Q: The target is ferrous iron transport protein A from Bacillota: MEGAKMPLRMAPLGEEVEIRRLAADEKVKRHLENLGLAVGQRVTVLSAEGGAVILRVKDGRMALDRQMSAGIFI

The starting antibody Fv, numbered sequentially along each of its heavy (HC) and light (LC) chains, is: VH: EVQLVQSGAEVKKPGESLKISCKGSGYTFTDFPIGWVRQMPGKGLEWMGMINTKYSKKYYSEKFKVQVTISADKSISTAYLQWSSLKASDTAMYYCARSSETSVMAFAYWGQGTLVTVSS VL: DIVMTQTPLSLSVTPGQPASISCRSSQSLPPELSQLGTHWYLQKPGQSPQLLIYEASNRASGVPDRFSGSGSGTDFTLKISRVEAEDVGVYYCMQFAYTTSTFGQGTKVEIK

Predicted structure:
Amino acid sequence: MEGAKMPLRMAPLGEEVEIRRLAADEKVKRHLENLGLAVGQRVTVLSAEGGAVILRVKDGRMALDRQMSAGIFI
Amino acid sequence: EVQLVQSGAEVKKPGESLKISCKGSGYTFTDFPIGWVRQMPGKGLEWMGMINTKYSKKYYSEKFKVQVTISADKSISTAYLQWSSLKASDTAMYYCARSSETSVMAFAYWGQGTLVTVSS
Amino acid sequence: DIVMTQTPLSLSVTPGQPASISCRSSQSLPPELSQLGTHWYLQKPGQSPQLLIYEASNRASGVPDRFSGSGSGTDFTLKISRVEAEDVGVYYCMQFAYTTSTFGQGTKVEIK
């Protein structure tokens, strides 16, 4: 049984979490996956203020605007 | 079978503290957030807040964020709603609820409610 | 916090007639996210609320197919194709947005 999903921006800052669902249209989903943000990927939320979420993914950092981050669930 | 069992009804006086509980069973407690919902007598449902039971992160509606404290003890699969100083206007039914396995924050499972009465 | 506005606040329906309840959100989300976060509940007299429709249009387990939900953006609708006596109670929409949720005011459905 899988757990319920909550939005990525609600993750505790600095803690590694796993992406469990991408709820976006196919173009946005492909774009997120090309950035390395696929179901099963572990990420760390570094900041969730303003309209952006800043993540650590593998060895890199990236920023997602509010619309991009809103469709990512953990 | 998923169950949320809440603590019993409370009769309190203004100014007293109170902590009510919601025990989850039949599932892995840390896999699902727990939300709290107020229903004042004769009124509608009000979303108060929720707790991510895995990370202990809390989220409150603006109306309630300075009025109550939401917490959880994952070692006993129990979430809590707490007041430091009750007011007569806190008289209400309080429900806890757990999200669905397959949907974003849809409350699929509900406790039986805890009636809190605050009067002189 | 978002505001969810339900209309009507009260319905009196002859058994077998349809009913329609509207819910409008004060905040516009992308269509997929607005649908994902919109749910409907029924509270029958004397009972805890129960999930009726999730993610705008999906019936929860055990919910009869006379109930349907639709909508996107800011406007959502719950329809009952034929109201039965067991359908009496108060219907609430709820929308999750970002970190919080908000219930609508509720729509009381009665049989006349």
């Amino acid at each position: 049984m899988e757990g319920a999903k909550m939005p990525l921006r609600m993750a505790p800052l600095g803690e590694e979490v796993e992406i469990r669902r991408l709820a976006a249209d196919e173009k946005v989903k492909r774009h997120l996956e090309n950035l390395g943000l696929a179901v099963g990927q572990r990420v760390t939320v570094l900041s969730a203020e303003g309209g952006a979420v800043i993540l650590r993914v593998k060895d890199g950092r990236m920023a997602l605007d509010r619309q991009m981050s809103a469709g990512i669930f953990i | 079978e998923v169950q949320l069992v809440q603590s019993g009804a409370e009769v309190k006086k203004p100014g007293e503290s109170l902590k009510i509980s919601c025990k989850g069973s039949g599932y892995t407690f840390t896999d699902f957030p727990i939300g709290w919902v107020r229903q004042m007598p004769g009124k509608g449902l009000e979303w108060m807040g929720m707790i991510n039971t895995k990370y202990s992160k809390k989220y409150y509606s603006e109306k309630f964020k300075v009025q109550v404290t939401i917490s959880a003890d994952k070692s006993i699969s129990t979430a809590y709603l707490q007041w430091s100083s009750l007011k007569a206007s806190d008289t209400a039914m309080y429900y806890c609820a757990r999200s669905s396995e397959t949907s974003v924050m849809a409350f699929a499972y509900w406790g039986q409610g805890t009636l809190v009465t605050v009067s002189s | 916090d978002i505001v969810m506005t339900q209309t009507p606040l009260s319905l009196s329906v002859t058994p077998g007639q349809p009913a329609s309840i509207s819910c409008r959100s004060s905040q516009s989300l992308p269509p997929e996210l607005s649908q994902l976060g919109t749910h409907w509940y029924l509270q029958k007299p004397g009972q805890s609320p129960q999930l009726l429709i999730y993610e705008a249009s999906n019936r929860a387990s055990g919910v009869p197919d006379r109930f349907s939900g639709s909508g996107s953006g800011t406007d959502f609708t719950l329809k009952i194709s034929r109201v039965e006596a067991e359908d009496v109670g108060v219907y609430y929409c709820m929308q999750f947005a970002y970190t919080t949720s908000t219930f609508g005011q509720g729509t009381k459905v009665e049989i006349k």

A: All structures and outcomes here come from computation, not from experiment.

Q: LC L36 rests against target R21 and F73, LC F96 against target P7 and M10, and HC Y27 has no stable contact. How does HC Y27→K/LC L36→M/LC F96→D rank against the starting template?

A: The template is predicted to bind more strongly. The variant has no reliable pose. Putting a charge against nonpolar target P7 and M10 may be costly, but the substitutions cannot be judged separately.

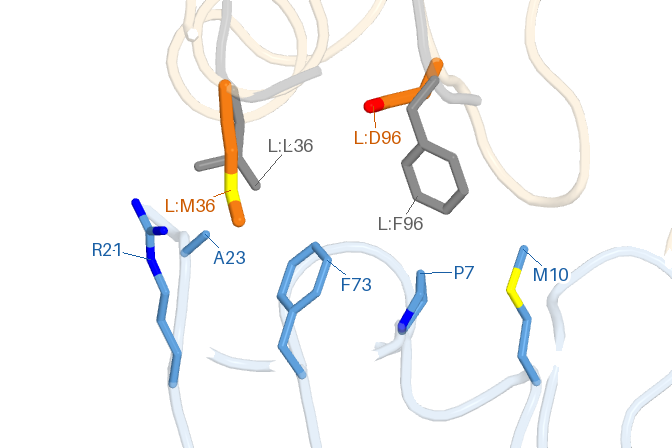
LC L36→M/LC F96→D near target P7, M10, R21 and F73, with old side chains gray, new ones orange and target residues blue. These views use one predicted model apiece and draw its polar contacts as dashes; the discussion ignores those that don't recur across predictions.

Q: HC M105 only grazes target K5. Does HC M105→K gain or lose affinity?

A: It is predicted to lose affinity. Its contacts are uncertain, though repulsion between the two lysines is a plausible cause.

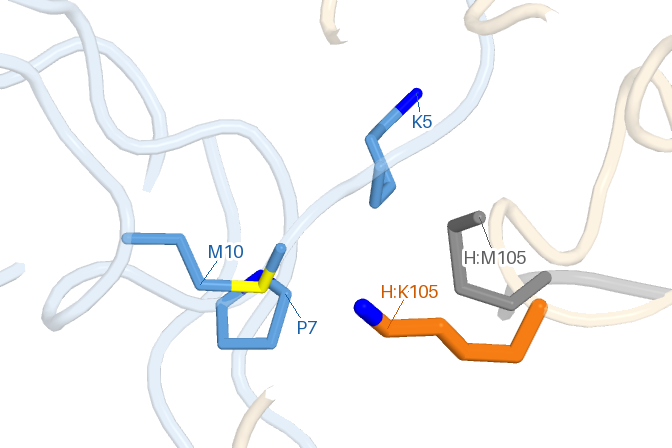
HC M105→K, laid onto the template's pose, near target K5, P7 and M10.

Q: LC P30 makes no lasting contact with the target. Would ordering LC P30→N give me a better binder?

A: No, a worse one is expected. Contacts do not explain this; proline's rigidity may help shape CDR-L1.

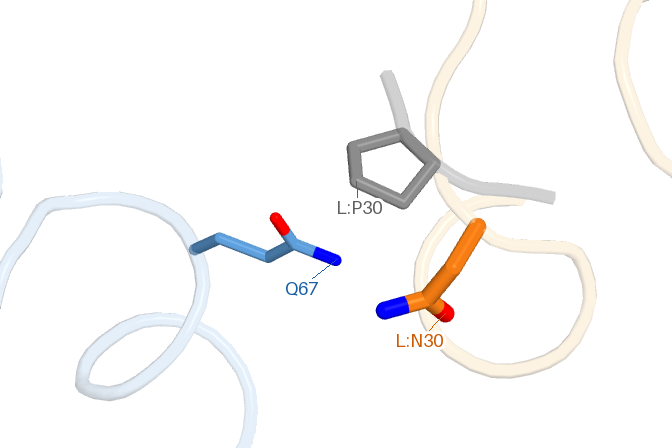
LC P30→N with target Q67.

Q: LC E55 forms a salt bridge with target R21. Does LC E55→D tighten or loosen binding?

A: Seemingly neither, in the prediction, so the template stays. Aspartate keeps the charge, but the pose is too uncertain to say whether the bridge survives.

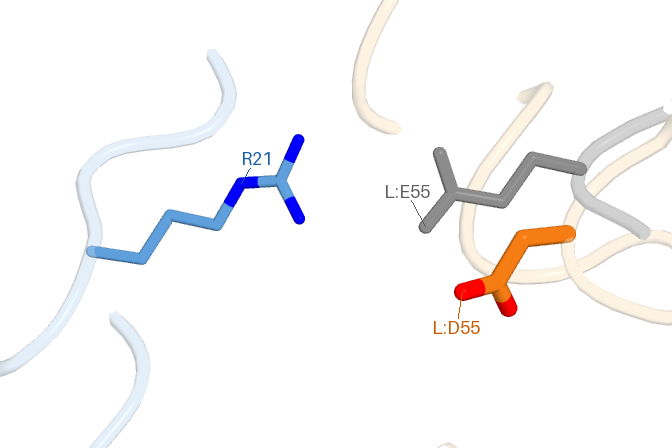
LC E55→D with target R21.

Q: HC E101 touches target M1, LC F96 meets target P7 and M10, and LC T99 also meets that methionine. Is the binder worse after HC E101→I/LC F96→V/LC T99→S?

A: Yes, its computed binding is worse. No dependable structure emerges, but both LC substitutions shrink side chains and might leave target P7 and M10 less covered.

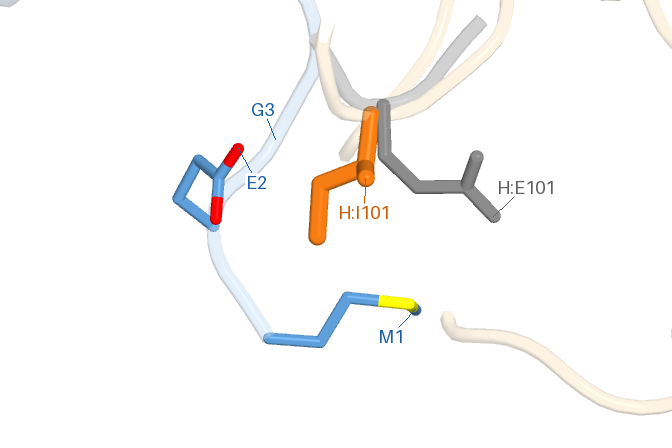
HC E101→I, laid onto the template's pose, near target M1, E2 and G3.

Q: HC F32 lies against target A4. Which binds more strongly, HC F32→Y or the template?

A: The template, according to the prediction. The variant's placement is unclear; perhaps the added hydroxyl lacks room or a hydrogen-bond partner.

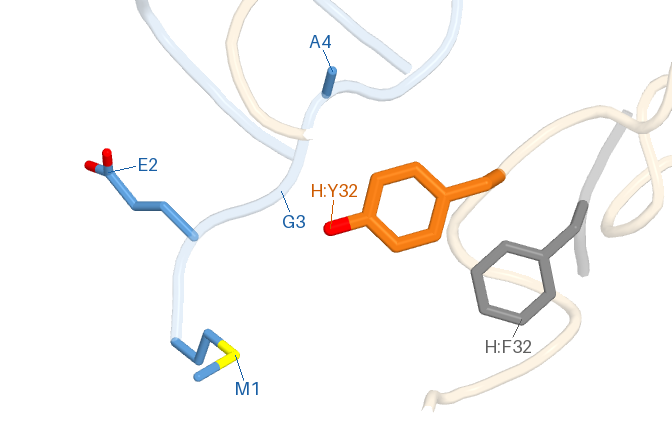
HC F32→Y with target M1, E2, G3 and A4.

Q: HC Y55 leans on target P12, LC E55 pairs with target R21, and LC P30 has no regular partner. Tell me whether HC Y55→F/LC P30→T/LC E55→D gains or loses affinity.

A: It loses predicted affinity, and its contacts are unresolved. LC E55→D alone looks neutral on this template, so suspicion falls on the lost proline or tyrosine hydroxyl.

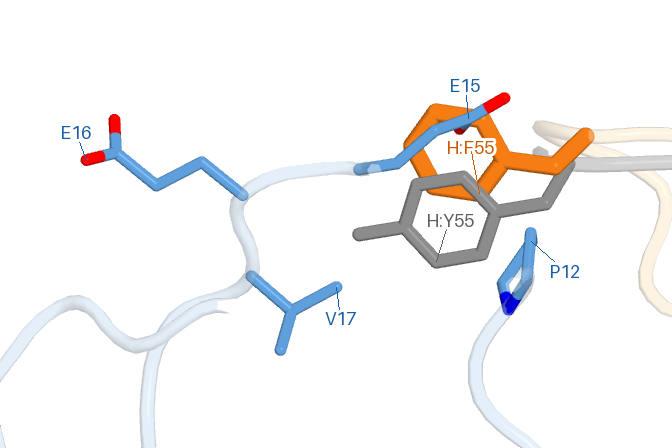
HC Y55→F, laid onto the template's pose, near target P12 and E15.

Q: HC K57 has no consistent target contact. Would HC K57→D be a better binder to order?

A: No, an equivalent one is expected, and the template is unchanged. There is no trustworthy pose, but tolerating a charge reversal suggests this side chain contributes little.

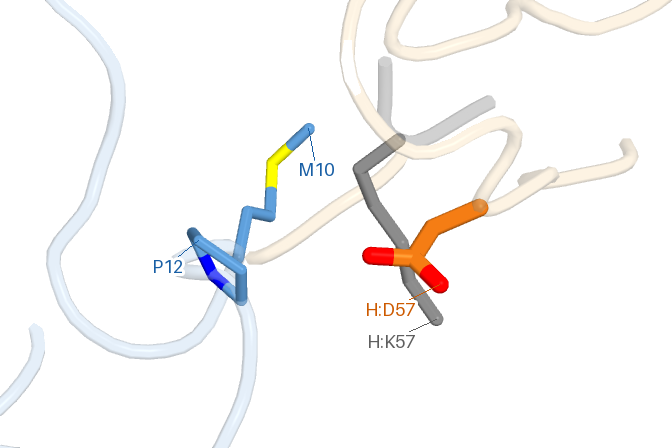
HC K57→D with target M10 and P12.

Q: HC Y55 contacts target P12, HC T102 brushes target E2, and LC L36 meets target R21 and F73. With HC Y55→W/HC T102→E/LC L36→W, is binding tightened or loosened?

A: Apparently neither, as modelled, so none is kept. HC W55 retains target P12 and adds packing and a hydrogen bond with target E15. LC W36 touches target P7 and F73, while HC E102 has no stable partner. HC V104 trades target F73 for A4 and M6, and LC T99 loses target M10. Gains and losses may cancel.

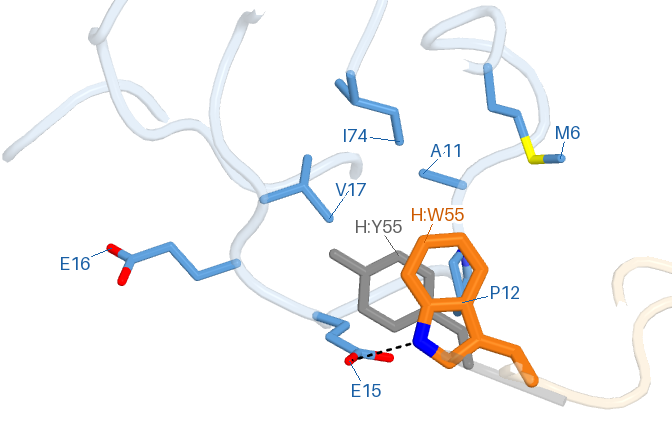
HC Y55→W with target residues including P12 and E15.

Q: HC M50 touches target M10, LC L33 sits against target A70 and F73, and HC K57 holds nothing steadily. Is the binder worse after HC M50→S/HC K57→V/LC L33→I?

A: Yes, it is predicted to bind worse. Without a settled pose, the cause is a guess: serine removes nonpolar surface, and isoleucine's branching may fit less well than leucine's.

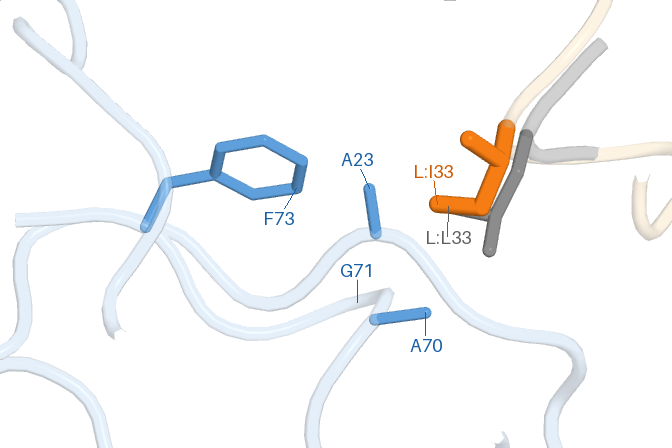
LC L33→I with target A23, A70, G71 and F73.

Q: HC F32 contacts target A4, LC L33 meets target A70 and F73, and LC Y98 lies along target R9, R66 and A70. Rank HC F32→L/LC L33→N/LC Y98→H against the template.

A: The template has the stronger computed binding. The variant cannot be placed reliably. Each substitution reduces nonpolar surface at a packing position, so any could contribute.

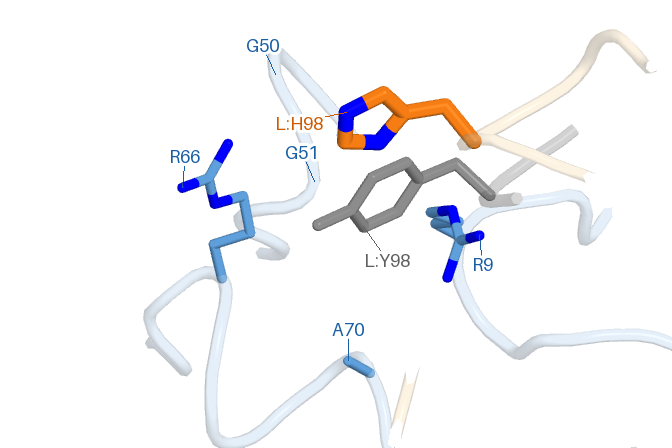
LC Y98→H with target R9, R66 and A70.

Q: LC G37 has no persistent contact with the target. Does LC G37→L gain or lose affinity?

A: It gains a great deal of predicted affinity and becomes the template. LC L37 packs against target F73, probably filling space that glycine leaves beside the ring. Elsewhere, HC D31 reaches target G3, and HC Y55 packs against and hydrogen-bonds to target E15, while HC M50 and LC F96 lose target M10.

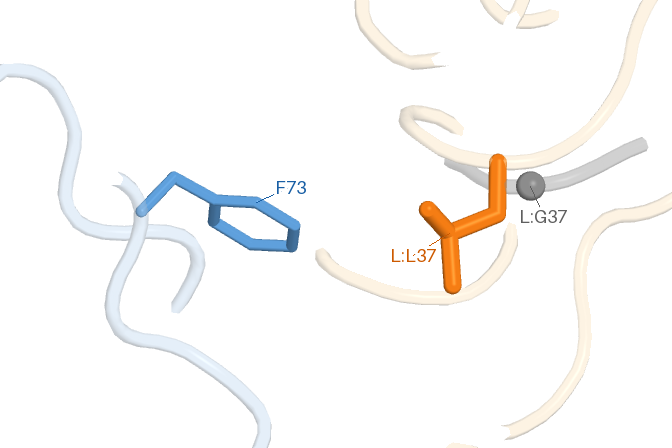
LC G37→L with target F73.

Q: In this template, LC E55 still forms its salt bridge with target R21. Would ordering LC E55→D now give me a better binder?

A: No, a far worse one is predicted. The bridge persists, but the pose shifts. HC D31 loses its backbone hydrogen bond with target A4, and both HC D31 and HC F32 lose target G3. Instead, HC F32 meets target K5, HC M50 meets target M10, and HC K54 pairs with target E15. The shorter acid may pull the binder out of register, a cost that perhaps shows only with the fit LC L37 provides.

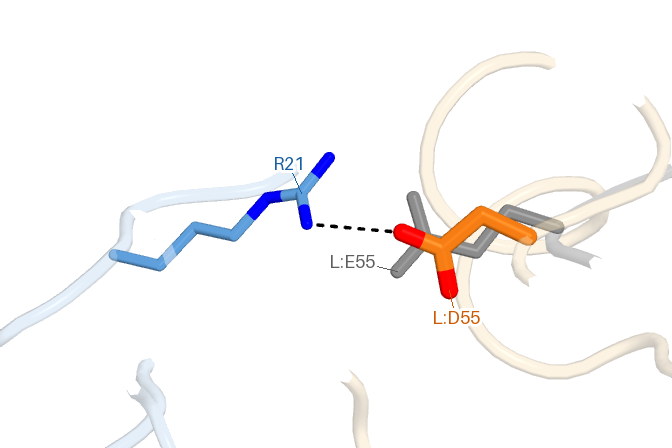
LC E55→D beside target R21.

Q: LC L33 nestles against target A70 and F73. Does LC L33→Q tighten or loosen binding?

A: It loosens it, by the look of the model. LC Q33 keeps target A70, touches target A23 and hydrogen-bonds to its backbone, but gives up target F73. The HC contacts with target G3 and the backbone bond to target A4 also go, despite new packing on target A4, K5 and M10. A polar amide seems a poor replacement for leucine beside an aromatic ring.

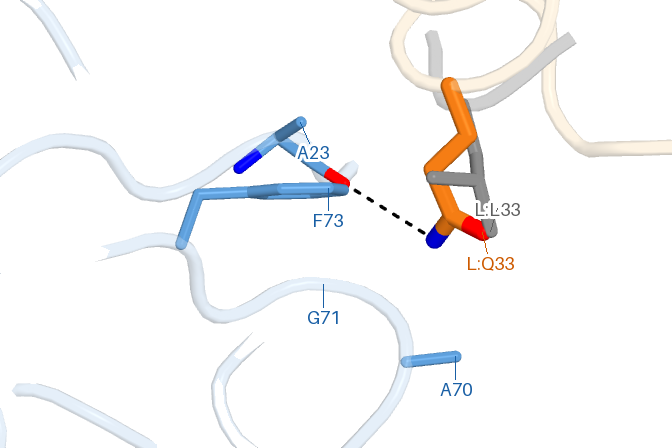
LC L33→Q with target A23, A70 and F73.

Q: LC Y98 now packs against target R9 and G50, with backbone-mediated hydrogen bonds to target R9 and G51. Is the binder worse after LC Y98→E?

A: No, it is predicted to bind better and becomes the template. LC E98 exchanges those contacts for a salt bridge with target R66. HC P33 also gains target M6, and LC L36 gains target A23. An acid probably suits this arginine-bearing surface better than a ring does.

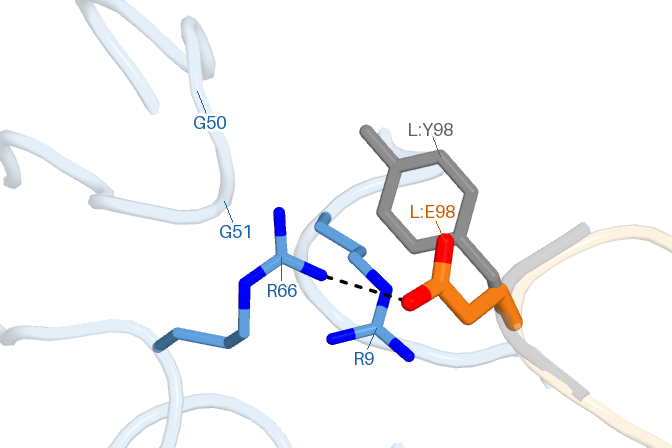
LC Y98→E with target R9, G50, G51 and R66.

Q: HC D31 touches target G3 and bonds backbone to backbone with target A4, which HC S99 only skims. LC A97 has no firm contact. How does HC D31→N/HC S99→L/LC A97→V rank against the template?

A: The variant appears stronger in the prediction, and all three substitutions carry forward. HC L99 packs against target A4, HC N31 keeps the aspartate's contacts, and LC V97 still lacks a partner. HC M105 loses target M10. The added leucine packing is a plausible reason, but no variant isolates it.

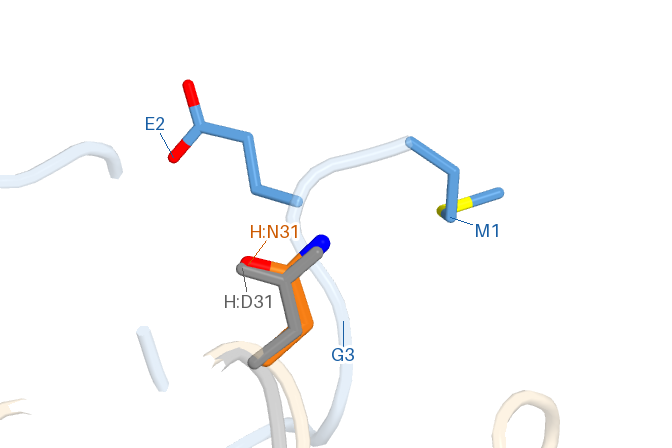
HC D31→N with target M1, E2 and G3.

Q: LC F96 rests on target P7. Tell me whether LC F96→M gains or loses affinity.

A: It loses computed affinity, so phenylalanine stays. LC M96 still touches target P7, so contacts alone do not explain the loss. A flat ring may stack against proline better than a flexible chain.

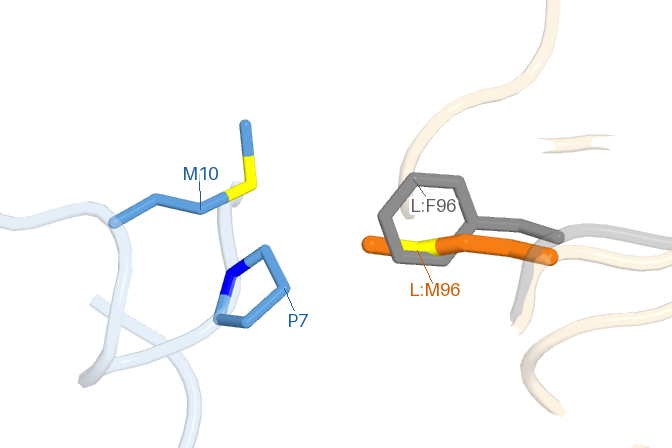
LC F96→M with target P7 and M10.

Q: Which design is best overall?

A: The one carrying HC D31→N/HC S99→L/LC G37→L/LC A97→V/LC Y98→E, which is predicted to bind far better than the start, with a confidently modelled interface.

Its sequence is: VH: EVQLVQSGAEVKKPGESLKISCKGSGYTFTNFPIGWVRQMPGKGLEWMGMINTKYSKKYYSEKFKVQVTISADKSISTAYLQWSSLKASDTAMYYCARLSETSVMAFAYWGQGTLVTVSS VL: DIVMTQTPLSLSVTPGQPASISCRSSQSLPPELSQLLTHWYLQKPGQSPQLLIYEASNRASGVPDRFSGSGSGTDFTLKISRVEAEDVGVYYCMQFVETTSTFGQGTKVEIK

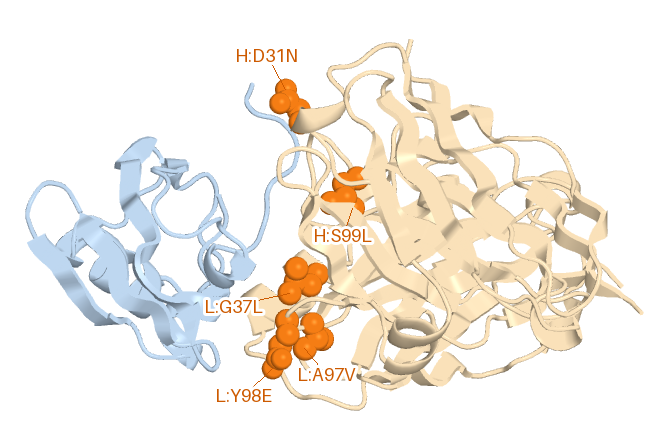
The whole final complex, with the target pale blue, the binder pale orange and side chains that differ from the start as orange spheres.

Q: What does this target want from a binder?

A: The predictions favor nonpolar side chains around target F73: LC L33, LC L36, HC V104 and notably LC L37. They also favor glutamates facing arginines, LC E55 at target R21 and LC E98 at target R66.

Along the target's N-terminal stretch, the favored design has HC F32 and HC L99 against target A4, whose backbone bonds to HC N31. Aromatic rings meet prolines: LC F96 at target P7, and HC Y55 at target P12, with a hydrogen bond to target E15. HC Y59 and LC T99 cover target M10.

The predictions argue against shortening LC E55 once LC L37 is present, making LC L33 polar, removing the ring of LC F96, adding a hydroxyl to HC F32, putting lysine in place of HC M105, or replacing LC P30.